Side-chain changes in a minibinder against MazF

The target was the bacterial transcriptional modulator of MazE/toxin MazF.

Target sequence: MNPKLGEVWLADLGIAAKTRPIVIVSRDDPDPPRALVIYVPLTTQNRGSLYEVALPRLQFLERDSTANVQGIASIPTVRIERKLGKLPEEVMLEIKQAIKFALDLQDGAE

Starting binder sequence: NEDDEPVPELEPGEGTPEEQEAYAIANVARIQRRLLRRLKSGRATKAEVLNFIAAKLAELEEMKGDHSPAFVRTIRSLLKTHRAKVLAVQ

Co-folded model of the target and the binder:
């Protein structure tokens, strides 16, 4: 199993945290040094912050969802269950910009 | 297919505390069956599944004060049983 950038998967986030959808934000790597992926969780809450990207209505998600980049983390691939779909490229660009904001990353244009 | 077992029916964040605990128990059991199948089919390694179980046991110890003792005992028993089954796989 090799979750790829921009894909949305169900993942086991903890005993009480349920199996929930996540978006993969780590680069595609056919031979990663560790069995980990970097993800951003999806939530139904949107507080309107710069850490959040509202998703368009997607057929594979039953509820309006928001990518919360403040929750960015790694997860062992053993916790990744099944693929739900893939985000549109324009949504992934917004998520990448929110990650840059959250991590205080600059491309020299500040 | 057994890898595509349905997630338990309770919506995230809904239900009484007892219903939320029942969901968690059912979901742990579902995940254990899935991982055992992946291990037996070579889609997961024994080390990966044992590390997963160890992480779940540590997670349980961190959260136990927020849940009923019966719930904690049930999850711990499921995790220990799962570990024994994983160790027994050839």

All structures and effects on binding described here were predicted by computer, not measured in a laboratory.

The first candidate, carrying R34I and E59D, was predicted to bind worse than the starting design. In binder helix 2, E59 had lain against target G14 and I15, hydrogen-bonded to the I15 backbone and formed a salt bridge with R79. Aspartate, with the same charge but less reach, kept only the I15 packing. In helix 1, I34 hardly reached target E81, where R34 had rested. Either loss could have mattered, and the starting design remained the template, the best design so far.

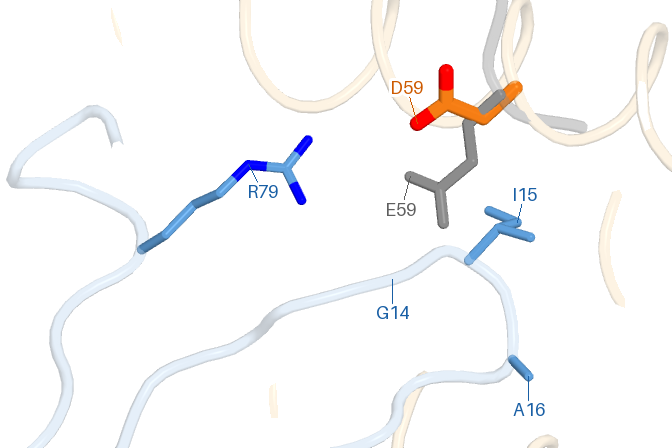
E59D beside target G14, I15, A16 and R79, with the old side chain gray, the new one orange and target residues blue. In every panel, a dashed line is a polar contact in that particular model; the description keeps to bonds found in a majority of the models.

Swapping in L35I and E59K left a far weaker predicted binder. It could not be placed reliably on the target, so its contacts were unknown. Binder L35 had only grazed target V78, which made the charge reversal at position 59, near target R79, the likelier cause.

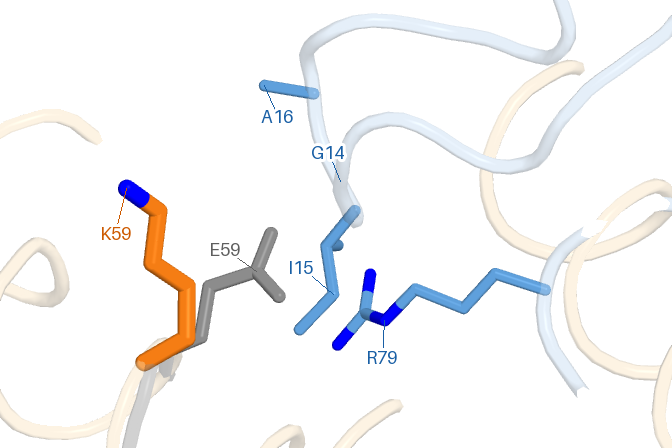
E59K laid onto the template's pose, with target G14, I15, A16 and R79.

The binder was next changed by R34D and H67M, and a large predicted impairment followed. No dependable binding arrangement emerged. Aspartate at position 34 might have repelled target E81, although the loop change at binder H67, which had brushed target A16, could also have contributed.

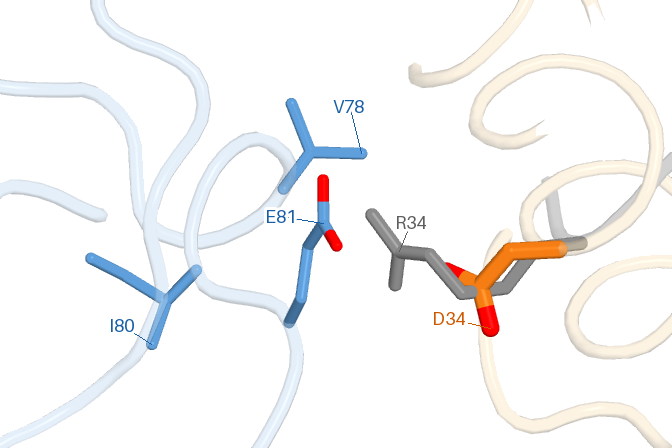
R34D with target V78, I80 and E81.

For the candidate with E9D and L10K, the predicted strength of binding grew greatly, and it became the template. In the binder's N-terminal loop, D9 lightly touched target R20 and R63, whereas E9 had lacked a steady partner. Binder L10 had skimmed target K18, but K10 made a backbone hydrogen bond to target R20. Binder P12 also settled against target A17, and binder R38 bonded to the backbone of target I80. A better-seated loop seemed a likelier explanation than any pairing of the new positive charge.

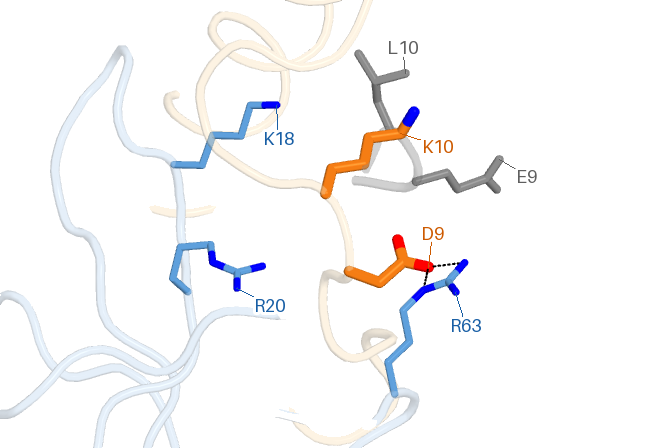
E9D and L10K with target K18, R20 and R63, the old binder laid onto the new pose.

For this binder, P8Q and E14Q severely hindered predicted binding. Binder P8 had nestled against target L10, while Q8 found no lasting contact. Position 14 touched target K18 only faintly with either side chain. Binder E11, between them, lost bonds to target K18, R20 and the T44 backbone, suggesting that the rigid proline had helped position the loop.

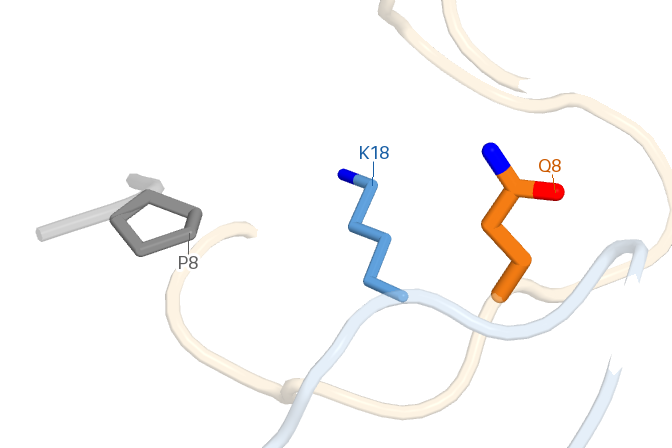
P8Q with target K18, the old binder laid onto the new pose.

After K56R and F71L, the binder showed a large loss in computed affinity relative to the template. In helix 2, R56 kept lysine's salt bridge to target D12, its packing against I15 and its closeness to the like-charged R79. In helix 3, L71 lost a marginal contact with target I15, and binder E11 gave up its backbone bond to target K18. These modest differences did not explain so large a drop.

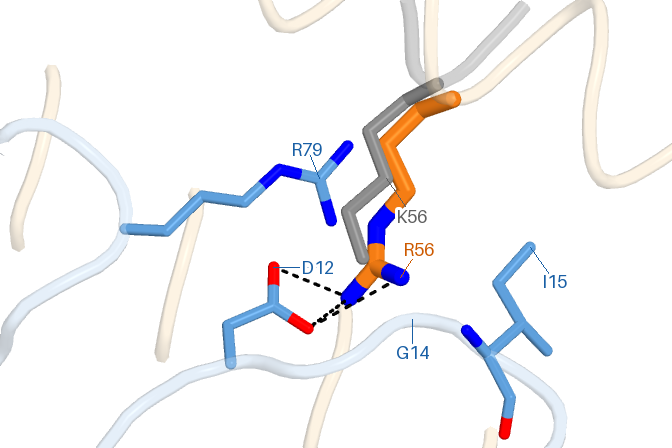
K56R with target D12, G14, I15 and R79.

The candidate with G13N and E59T was predicted to bind far worse, and its placement was uncertain. Short, branched threonine probably could not reproduce glutamate's fit against target G14 and I15. Binder G13 had scarcely met target K18, but replacing a glycine could also have restricted the loop.

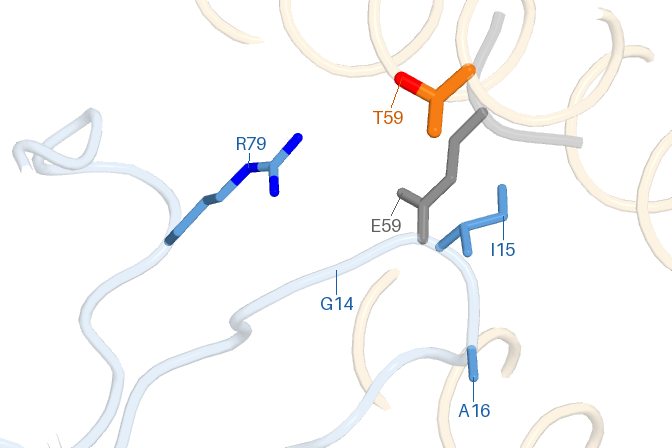
E59T with target G14, I15, A16 and R79.

Introducing R30M and M63L gave a much weaker predicted binder, with no trustworthy model of the complex. Binder R30, in helix 1, had hydrogen-bonded to target T19 and paired with E81, polar roles that methionine could not fill. Binder M63 had covered target I15 and A16, where branched leucine might have fitted less well.

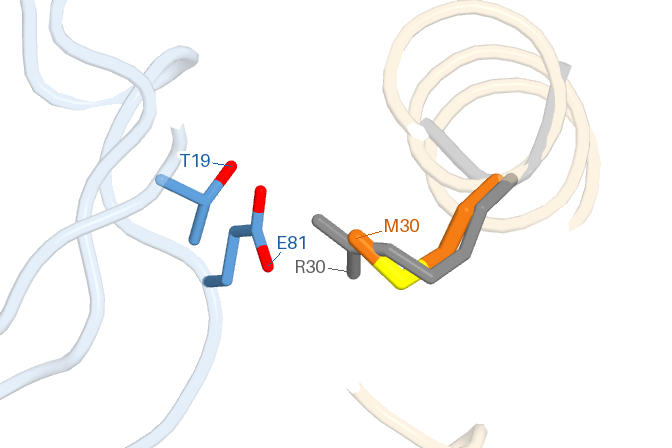
R30M laid onto the template's pose, with target T19 and E81.

The template was then changed by E11L and L60F, with severe impairment as the modelled result. Binder E11 had formed a salt bridge with target R20 and hydrogen bonds with K18, T43 and T44, whereas L11 simply leaned on target R63. Bulky F60 met target A16, where L60 had grazed I15. The binder shifted, and its P12, Y23 and K56 lost their packing against target A17, K18 and I15, respectively. New contacts elsewhere apparently did not compensate.

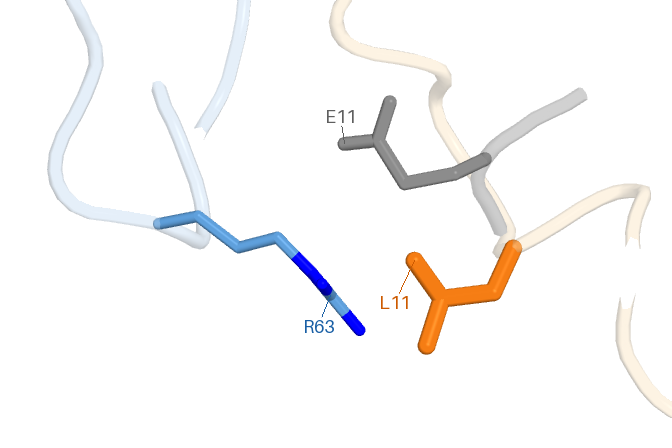
E11L with target R63, the old binder laid onto the new pose.

With P8H and E59L, the expected strength of binding shrank sharply, and no reliable arrangement was found. The binder had given up both the proline that lay against target L10 and the glutamate that bonded to the target I15 backbone. Leucine's side chain could not make that bond, though either change might have been responsible.

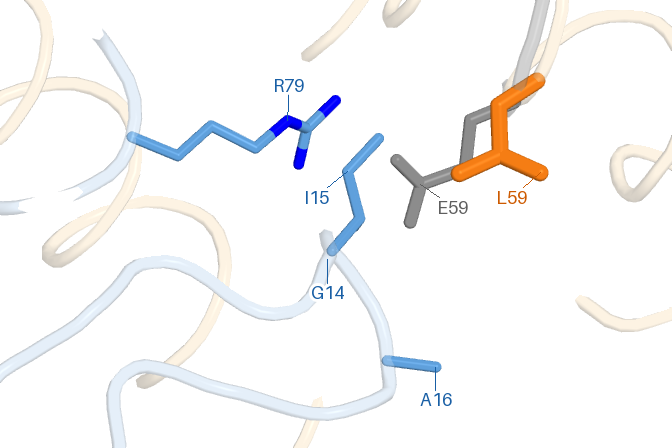
E59L laid onto the template's pose, with target G14, I15, A16 and R79.

Together, K10G and E11Q were roughly neutral for predicted binding and were not kept. Binder G10 lost the backbone bond to target R20. Q11 kept the backbone bond to target K18 and rested on R63, but lost the links to R20, T43 and T44. Those polar contacts therefore appeared dispensable, perhaps because the loop could resettle, as binder P12 did by moving from target A17 to R20.

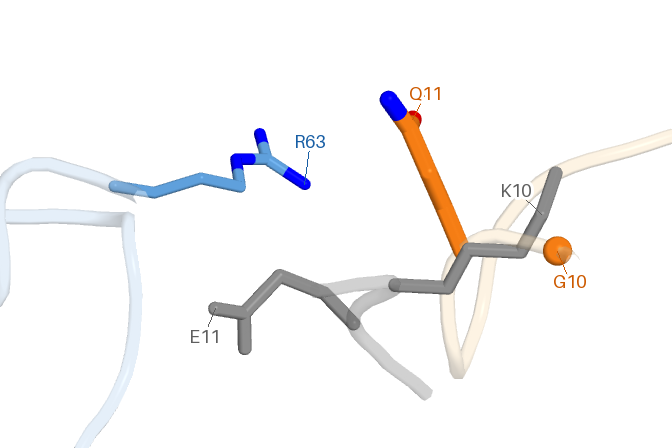
E11Q and K10G with target R63, the old binder laid onto the new pose.

After Y23A and I31V, the binder showed a gain in predicted affinity and became the template. Both changes trimmed helix 1. A23 still met target K18, without tyrosine's hydrogen bond to the T19 backbone, and V31 only brushed target D12, T19 and E81, where I31 had pressed on D12. Meanwhile, binder N27, V28 and F52 gained packing against target K18, I15 and D12, respectively. Smaller side chains may have let their neighbors approach more closely.

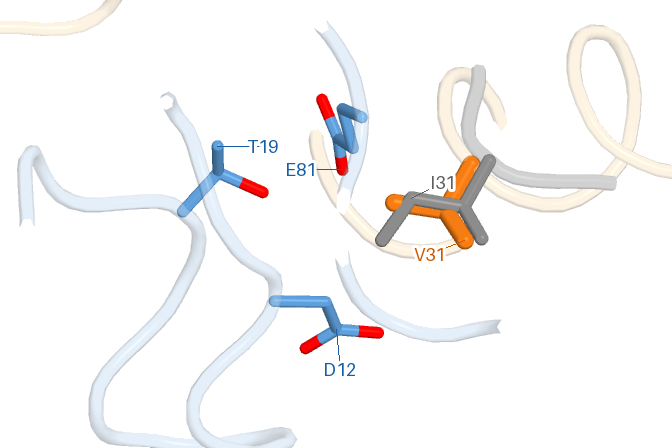
I31V with target D12, T19 and E81.

The candidate with N27D and F52V was predicted to bind better, and both changes were carried forward. Binder D27 kept asparagine's contacts with target K18 and T19, adding packing against T19 and a hydrogen bond to its backbone. A carboxylate is a good hydrogen-bond acceptor, which may have offset the nearby negative charge of target D12. In helix 2, V52 retained target R79 but released D12 and V78, while binder E59 gained a bond to the target A16 backbone. Neither change was tested alone.

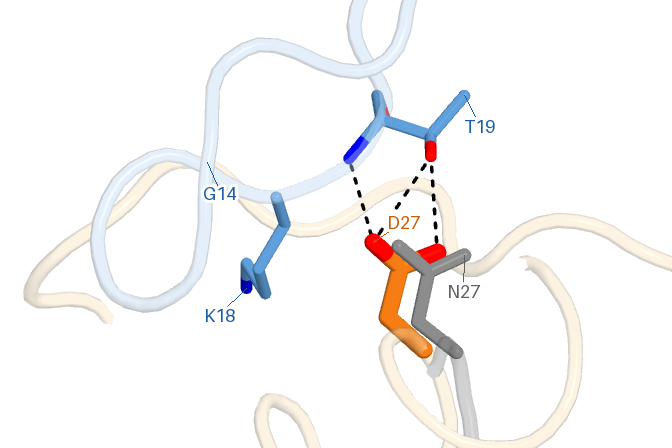
N27D with target G14, K18 and T19.

Swapping in E11W and D27A left a weaker predicted binder. W11 spread over target R20, P21, L42, T43, T44 and R63, replacing polar bonds with packing. A27 touched only target K18, losing the hydrogen bonds to T19, and binder R30 ceded its salt bridge with target E81 to binder R34. The broad tryptophan contact seemingly could not make up for these losses.

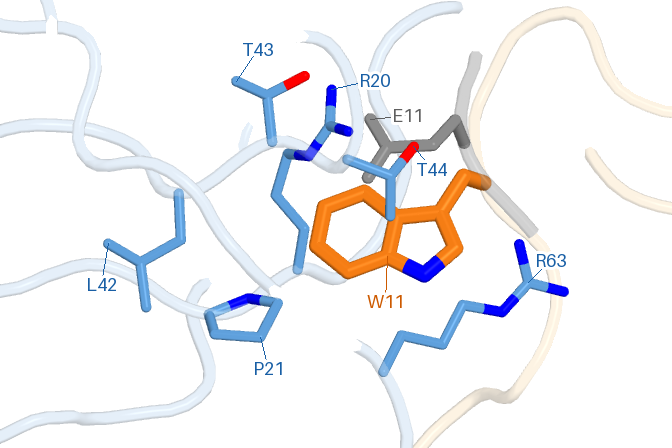
E11W with target R20, P21, L42, T43, T44 and R63.

The binder was changed by D3E and D27P, and predicted binding was impaired. In the loop, E3 lost only a faint contact with target R82. P27 hardly reached target K18 and made no bond to T19, which binder R30 also released. Proline may have distorted helix 1, but a weakened hold on target T19 was an explanation that fitted the alanine candidate too.

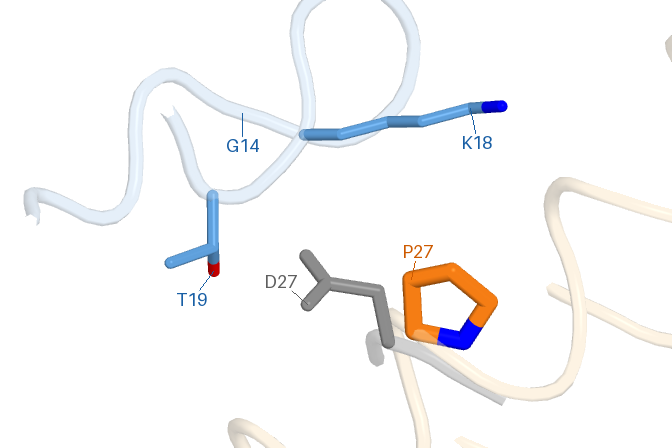
D27P with target G14, K18 and T19.

For the candidate with A24E and I75V, the predicted strength of binding stayed about the same, and the template was retained. In helix 1, E24 lay against target A16 and K18, where alanine had only skimmed I15 and K18. In helix 3, the shorter V75 largely withdrew from target I15. The effects may have cancelled, or both may have been small.

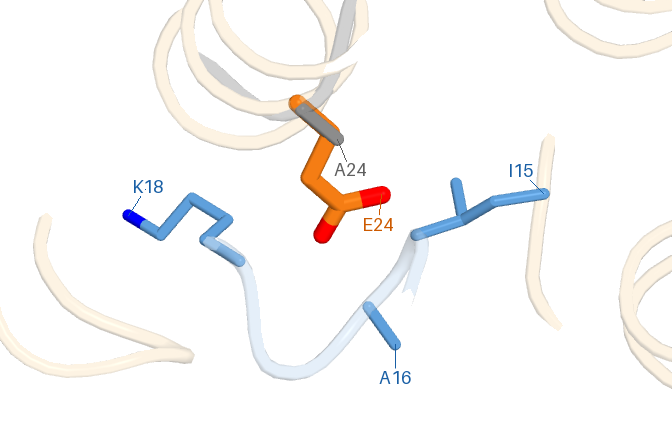
A24E with target I15, A16 and K18.

The best design overall carried E9D, L10K, Y23A, N27D, I31V and F52V. It was predicted to bind far better than the starting design, with a confidently modelled interface.

Final binder sequence: NEDDEPVPDKEPGEGTPEEQEAAAIADVARVQRRLLRRLKSGRATKAEVLNVIAAKLAELEEMKGDHSPAFVRTIRSLLKTHRAKVLAVQ

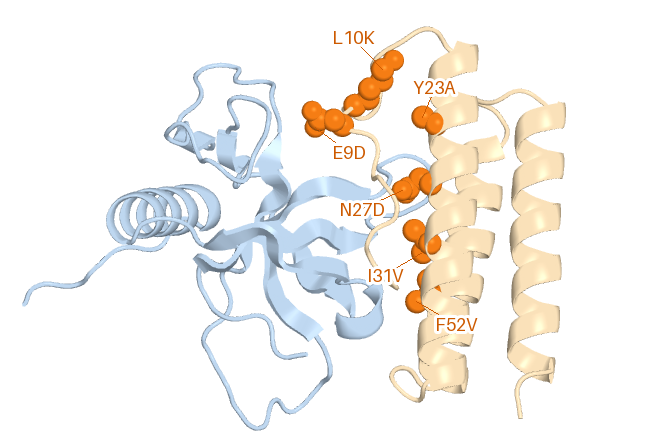
The whole final complex, with the target pale blue, the binder pale orange and side chains that differ from the start as orange spheres.

The predictions favored a binder that gripped the target loop from G14 to K18 and the adjoining T19. Nonpolar binder residues V28, L60, M63, F71 and I75 surrounded target I15, while glutamate at binder position 59 bonded to the loop's backbone. Aspartate at 27 and arginine at 30 held target T19, arginines at 30 and 34 met target E81, and lysine at 56 paired with target D12. Small side chains were favored at binder positions 23, 31 and 52. The binder's loop did well with P8, D9 and K10, although positions 10 and 11 tolerated glycine and glutamine together.

The predictions disfavored candidates that shortened, neutralized or reversed the charge of binder E59, removed hydrogen bonding at 27 or 30, replaced P8 or R34, or added bulk at 56 or 60. Because the changes always came in pairs, each preference for a single position remained an inference.